# A minibinder against a Vibrio Orf172 domain protein

The target is a bacteriophage T5 Orf172 DNA-binding domain-containing protein from Vibrio, or possibly one domain of it. Its site consists mainly of two β-strands, with neighbouring loops and helical residues.

Target sequence: MDGYIYILSNKAMPGLLKIGTTTDIEGRLSSLFNTSVPYPFTLLFYSQVMESYRAETEIFNRLNAYRCNDSREFFEIDLDKAKAVVSSVIEEINGLYVDEGLDRYYNVWTCPD

Starting minibinder, 76 residues: SNSRDRIRGMPINIKVRDNPDGTATARVKYLIIFANGEELEPREIFVYPRPRPGEEDKKAEEIVELLKAKARKLAR

The predicted pose of the binder on its target:
Amino acid sequence: MDGYIYILSNKAMPGLLKIGTTTDIEGRLSSLFNTSVPYPFTLLFYSQVMESYRAETEIFNRLNAYRCNDSREFFEIDLDKAKAVVSSVIEEINGLYVDEGLDRYYNVWTCPD
Amino acid sequence: SNSRDRIRGMPINIKVRDNPDGTATARVKYLIIFANGEELEPREIFVYPRPRPGEEDKKAEEIVELLKAKARKLAR
């Protein structure tokens, strides 16, 4: 099933990242801003993945040592380490291995404004 | 304080692979650098019919324009 893995922060909870899955990034952000939090969550990273539930399970297993508790999807881990684990799992699931010289590459620096 | 309403820069990396079924897959990694110093790192996958020979770069440019439009929507 297609979906996204996301990583969020909240300035009310420094040092914590929320990691999860959704099919609708904007809808998830909207639903997470409710009366239980003083600030909206900040989107830091998201990645499309073909098997989002399988990816989430594997990510949570690999990050279990950083997980605050088994009932919540919050992790005491810095962003770069979290991105590295999430990216590795997603590459394995999406089959993103690059054979030498078989792909075309484009690198662009732009600004939409 | 200043929000994520302005974008300062947007480096984009696109890796395109031709598939055996006549489609192509573009795997995109990009960074949205907001004027307030914050960053968002989206990753997207596009699957589309293989362009005619010689039109591959034009398709990549179309993808860049789509990402710029999406980044403007995320700049809120």

All structures and binding outcomes here are computed predictions, not measurements.

At the start, binder strand 1 pairs with the target strand running from Arg104 to Thr110, and strand 3 pairs with target Leu44 to Gln48. The binder's helix lies against target Tyr106, Val108 and Pro112. Each design is made from the best one so far, called the parent. Substitutions are always in the binder, and target residues are marked as such.

## The paired strands and their flanks

The first design changes Lys15 to Trp, Asp18 to Tyr and Glu56 to Trp; relative to the parent, predicted binding deteriorates sharply. All three rings find target surface, but Tyr18 cannot keep the salt bridge from Asp18 to target Arg104. On strand 3, Glu41 also loses its backbone pairing. Removing two acids beside an arginine may contribute to the loss, and the parent stays.

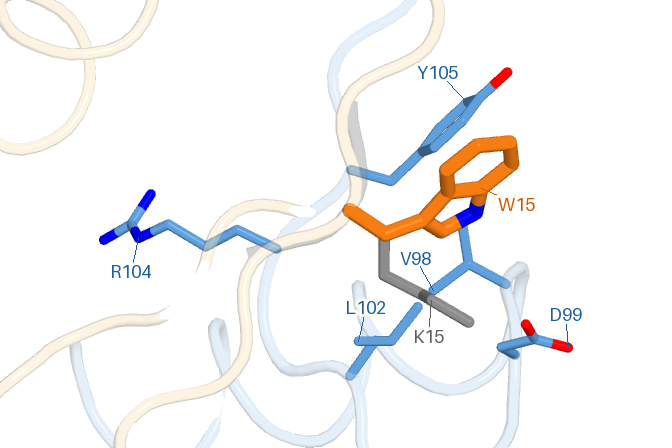
Lys15 to Trp near target Leu102 and Tyr105, with the old binder overlaid on the new pose, the old side chain gray, the new one orange and target residues blue. The close-ups each come from a single predicted structure, whose polar contacts are dashed; only those that persist from model to model count as bonds in the text.

The short version for Ile14 to Asp, Glu41 to Tyr, Lys68 to Leu and Lys70 to Leu: likely much worse binding. No reliable complex emerges. In the parent, Ile14 rests on target Tyr106 and Glu41 forms a salt bridge with target Lys83, so this design plausibly puts charge into a nonpolar contact while removing it from a useful one.

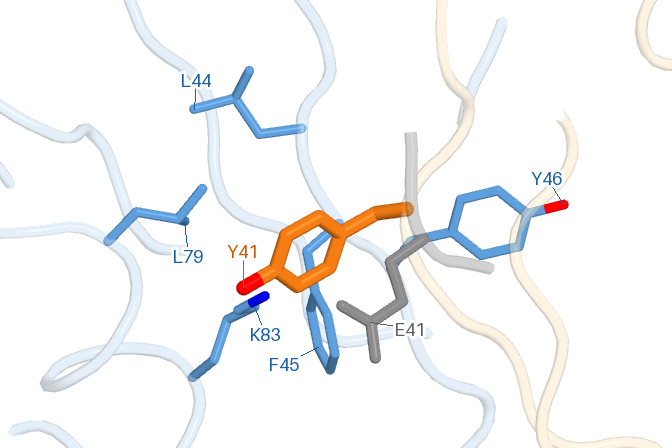
Glu41 to Tyr, overlaid on the parent's pose, near target Phe45 and Lys83.

Due to Met10 to Phe, Ile14 to Pro, Arg17 to Tyr and Lys73 to Ser, the predicted interaction is severely undermined. The binder's placement is uncertain. Proline has no backbone NH to donate, so it could disrupt the pairing of position 14 with target Tyr106, though its effect is not isolated.

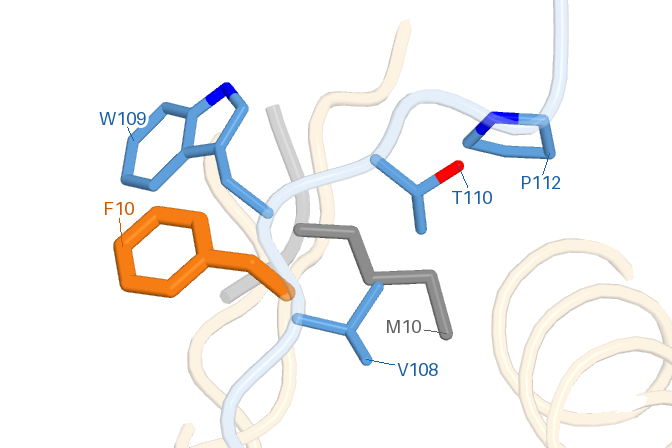
Met10 to Phe, overlaid on the parent's pose, beside target Thr110 and Pro112.

Once Arg4 to Ser, Arg27 to Met and Glu44 to Ile are introduced, binding is expected to fall far below the parent's. Ser4 loses the arginine's hydrogen bond to the backbone of target Leu43, and nonpolar Ile44 loses the one to target Tyr46. Position 27 shifts from target Leu96 to Met50, which apparently does not compensate.

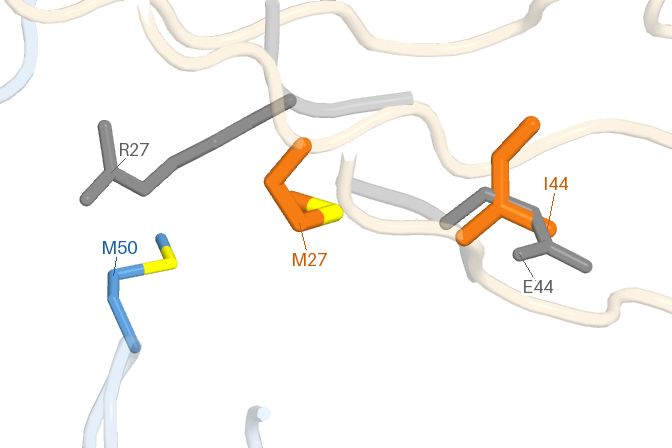
Arg27 to Met and Glu44 to Ile with target Met50, the old binder overlaid on the new pose.

For the binder carrying Leu40 to Ile and Glu56 to Met, the modelled association is strongly disfavored relative to the parent. Leu40 nestles against target Leu43, Leu44 and Phe45, whereas Ile40 meets target Leu43 and Tyr46, and the adjacent binder Glu41 loses its backbone pairing. Met56 still touches target Arg104. Side-chain shape at position 40 may help seat strand 3, although the missing acid could also matter.

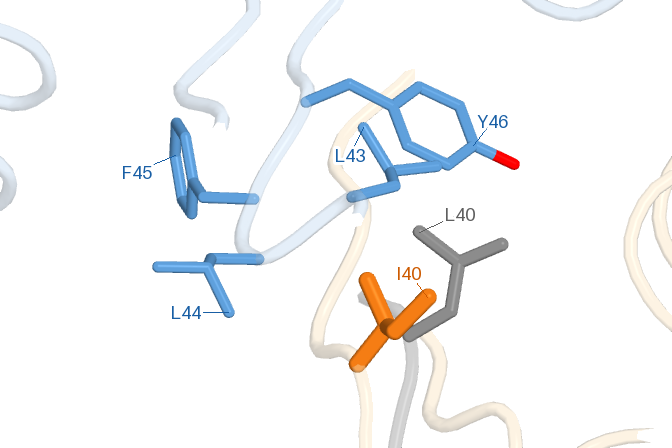
Leu40 to Ile against target Leu43 through Tyr46.

The next design takes Val16 to Ile and Ile45 to Leu; predicted binding persists about unchanged. Ile16 keeps the valine's contacts with target Arg104 and Tyr106. Leu45 retains the backbone hydrogen bond to target Gln48 while its packing moves to target Met50. These similar aliphatic side chains seem tolerated, but neither is carried forward.

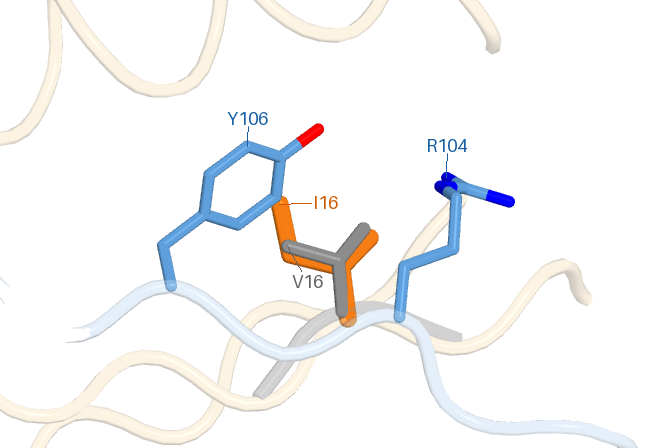
Val16 to Ile beside target Arg104 and Tyr106.

In brief, for Met10 to Leu, Pro11 to Arg and Val64 to Ala: likely far worse binding. There is no dependable bound structure to inspect. The parent's residues cover the target from Val108 to Thr110, plus Pro112, and alanine may be too small to replace Val64 against target Val108.

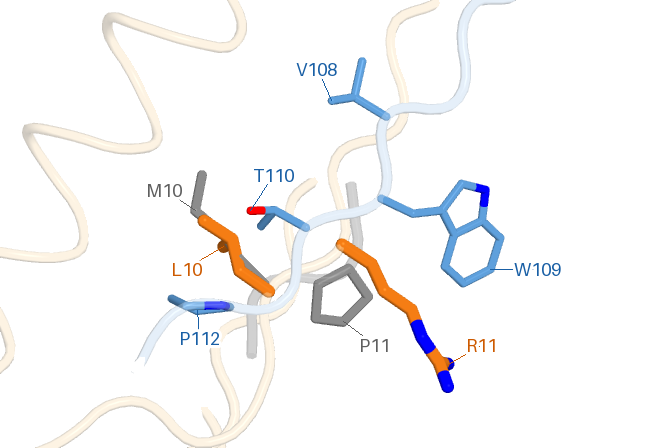
Met10 to Leu and Pro11 to Arg near target Trp109, Thr110 and Pro112.

With Asn13 to Tyr, Ile14 to Asp, Lys15 to Ile and Leu40 to Phe, the computed interaction is greatly weakened. The binding geometry is unresolved. Aspartate again replaces a hydrophobic neighbour of target Tyr106, but the Asn13 hydrogen bond to target Asn107 and the fit of Leu40 are also at risk.

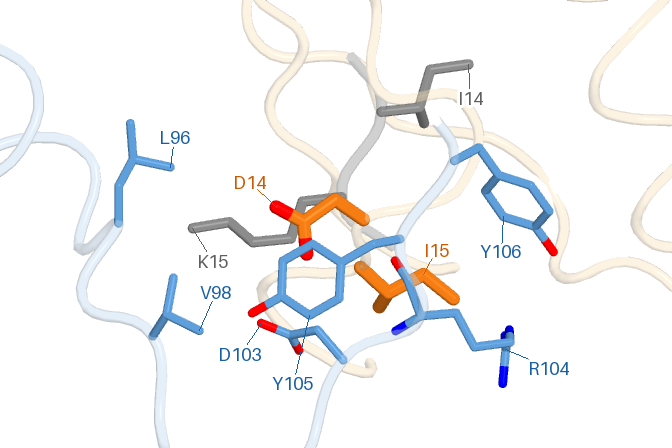
Ile14 to Asp and Lys15 to Ile, overlaid on the parent's pose, along target Asp103 through Tyr106.

Once Ile12 to Val, Asn13 to Lys, Lys29 to Glu and Glu41 to Asp are in place, binding is expected to decrease steeply. Val12 stays paired with target Val108, but Lys13 loses the hydrogen bond to target Asn107, and Glu29 gives up a marginal contact with target Glu91. Asp41 keeps the salt bridge to target Lys83 yet loses pairing with target Leu44 and Tyr46 and packing against Phe45. Charge alone seems insufficient at position 41.

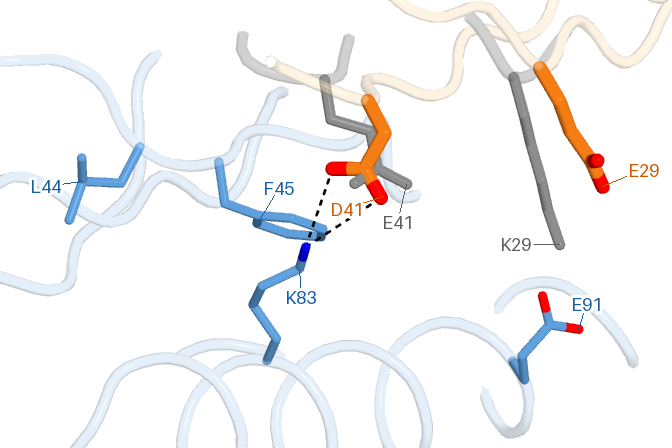
Glu41 to Asp and Lys29 to Glu with target Phe45, Lys83 and Glu91.

For the design carrying Ile12 to Glu, Glu41 to Leu, Arg43 to Leu and Lys70 to Arg, association is predicted to be heavily disfavored. It cannot be placed on the target with confidence. Leucines cannot reproduce the polar links from Glu41 to target Lys83 and from Arg43 to target Ser87, and Glu12 may bring charge too near target Val108. The starting design remains the parent.

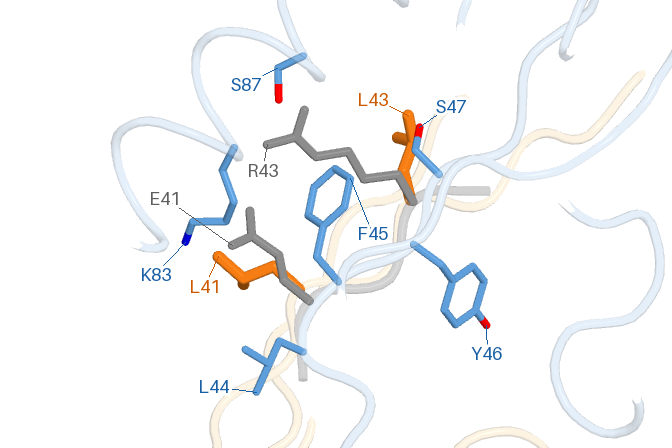
Arg43 to Leu and Glu41 to Leu, overlaid on the parent's pose, near target Phe45, Lys83 and Ser87.

## The target's acidic loop, Arg104 and Tyr106

This design has Pro20 to Lys, Arg27 to Val and Ala60 to Val; relative to the parent, predicted binding improves. Pro20 has no stable target contact, whereas Lys20 lies against target Asp99 and hydrogen-bonds to it through its own backbone, so removing proline may matter more than adding charge. Binder Arg17 also engages this loop. Val27 loses the contact with target Leu96, and Val60 offers target Tyr106 a larger nonpolar side chain. All three are carried forward.

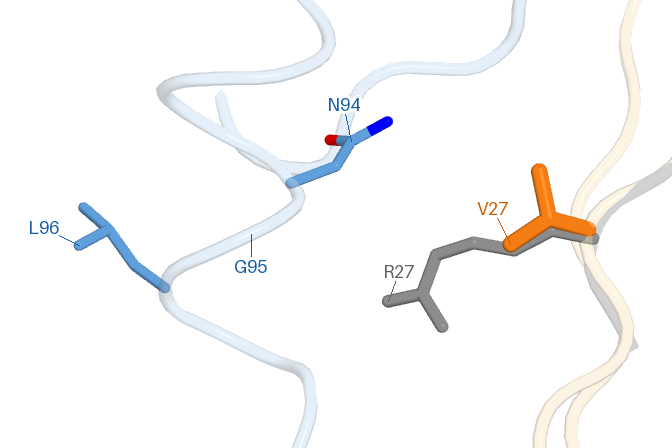
Arg27 to Val near target Asn94, Gly95 and Leu96.

The short version for Arg4 to Glu, Ile14 to Met and Glu56 to Arg: likely much worse binding. In the new parent, Glu56 forms a salt bridge with target Arg104 and a hydrogen bond to target Tyr106. Arg56 keeps neither, perhaps repelled by the like charge. Glu4 loses the bond to target Leu43, and the packing Met14 gains against target Tyr106 does not rescue the design.

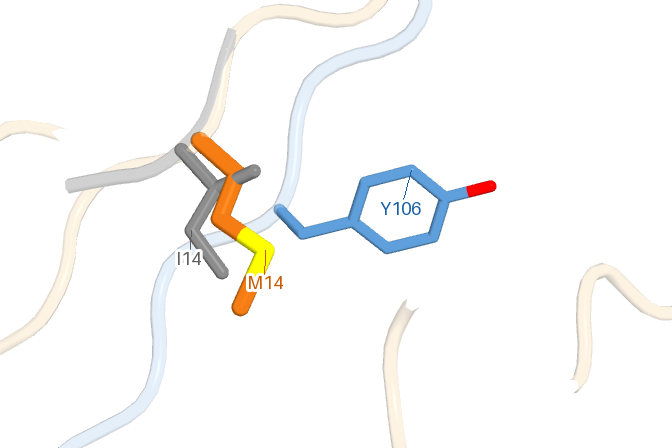
Ile14 to Met beside target Tyr106.

Due to Arg17 to Ala and Glu56 to Asp, the modelled interaction is reinforced. The shorter Asp56 preserves the salt bridge to target Arg104. Ala17 trades the arginine's loop contacts, including a salt bridge to target Asp103, for packing against target Leu102, while binder Val16 gains a backbone bond to target Asp103. The longer strand pairing may offset the losses. This design becomes the parent.

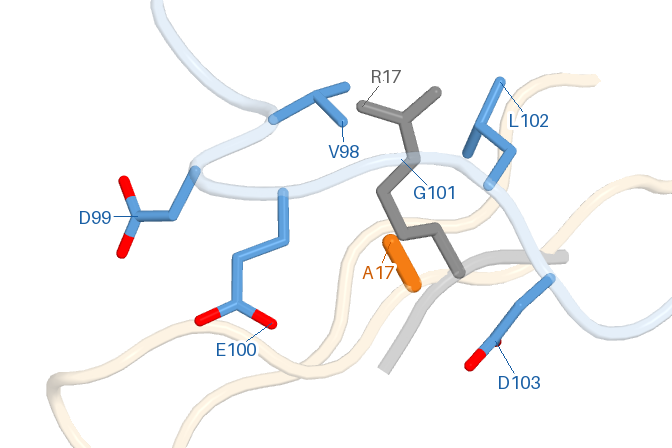
Arg17 to Ala beside the target loop from Val98 to Asp103.

Once Pro11 to Asp, Ala17 to Arg, Val27 to Arg and Pro42 to Val are combined, binding is expected to increase over the parent. Both restored arginines exchange contact with target Leu102 for packing against target Val98 and salt bridges to target Asp103, a plausible match for this acidic loop. Asp11 and Val42 keep the prolines' contacts with target Trp109 and Tyr46, respectively, and may let the strands adopt more regular geometry. No single substitution can be credited, and all four are kept.

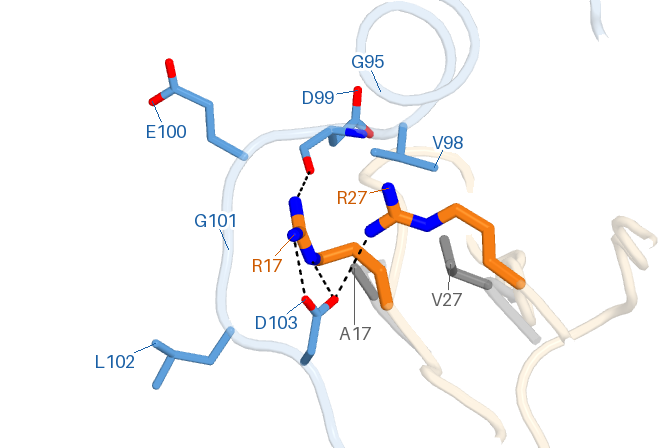
Ala17 to Arg and Val27 to Arg near target Val98, Asp99 and Asp103.

## Strand side chains and the binder helix

For the binder carrying Leu31 to Asn, Arg43 to His and Glu55 to Asp, predicted association is about on par with the parent. His43 preserves the backbone pairing and packing but drops the polar links to target Ser87 and Glu91. Binder Lys29 picks up a salt bridge to that glutamate, possibly compensating. Positions 31 and 55 make no lasting target contact either way, and the parent stays.

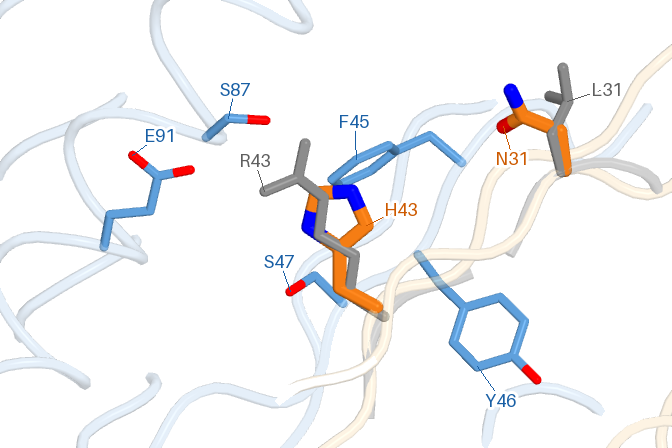
Arg43 to His and Leu31 to Asn with target Phe45, Ser87 and Glu91.

Next come Ile14 to Leu and Leu74 to Ile; computed binding is essentially unchanged. Leu14 keeps the backbone bond to target Tyr106 and adds packing, while Ile74 largely withdraws from target Tyr46. Gain and loss may cancel, and neither substitution is retained.

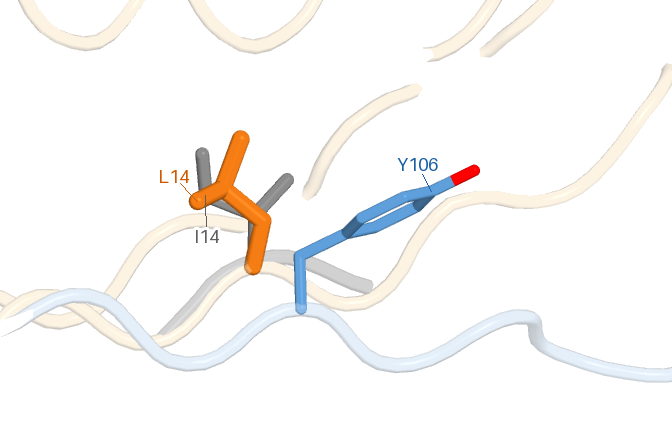
Ile14 to Leu beside target Tyr106.

In short, for Ile12 to Glu, Glu41 to Gln, Val64 to His and Lys68 to Arg: likely far worse binding. Gln41 keeps the strand pairing but reduces the salt bridge with target Lys83 to a hydrogen bond. Glu12 and Arg68 hydrogen-bond to target Thr110 and give up the packing of their predecessors, while His64 sets a polar ring against target Val108. The new polar contacts seem a poor exchange, and the parent stays.

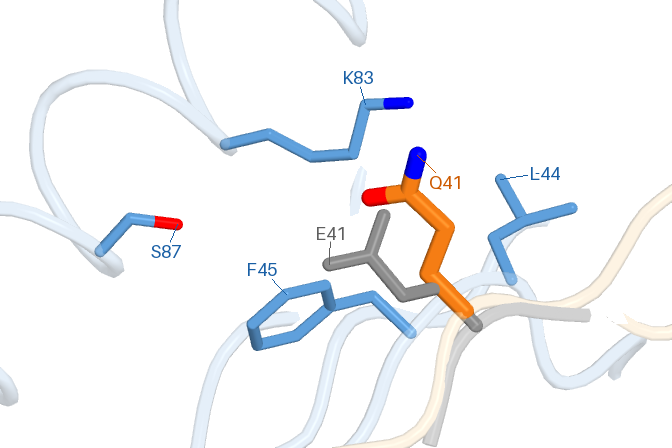
Glu41 to Gln near target Leu44, Phe45 and Lys83.

## The whole interface

The best design carries Pro11 to Asp, Pro20 to Lys, Pro42 to Val, Glu56 to Asp and Ala60 to Val. It is predicted to bind far better than the start, with a confidently modelled interface.

Final sequence: SNSRDRIRGMDINIKVRDNKDGTATARVKYLIIFANGEELEVREIFVYPRPRPGEDDKKVEEIVELLKAKARKLAR

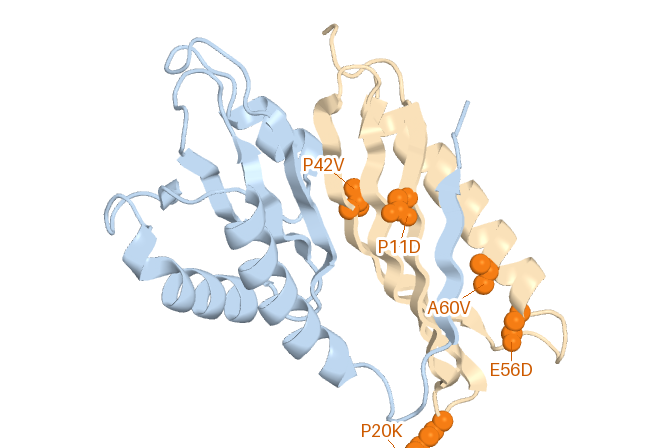
The final complex, with the target pale blue, the binder pale orange and side chains that differ from the start as orange spheres.

The predictions favor a binder that pairs with both target strands, through binder positions 10 to 16 and 41 to 45. Because substitutions come in groups, individual preferences are inferences. Aliphatic side chains suit the surface around target Tyr106 and Val108: Ile12, Ile or Leu at 14, Val or Ile at 16, and Val at 60 and 64. Strand 3 does best with Leu40 against target Phe45 and Glu41 reaching target Lys83, while positions 43 and 45 allow some variation. Favored polar contacts include acids at 18 and 56 facing target Arg104, arginines at 17 and 27 facing target Asp103 (though Ala17 is workable), Arg4 reaching the backbone of target Leu43, and a non-proline backbone at 20 beside target Asp99.

The predictions argue against charge at 12 or 14, proline at 14, reshaping Leu40 or Val64, shortening or neutralizing Glu41, and removing the acid at 56.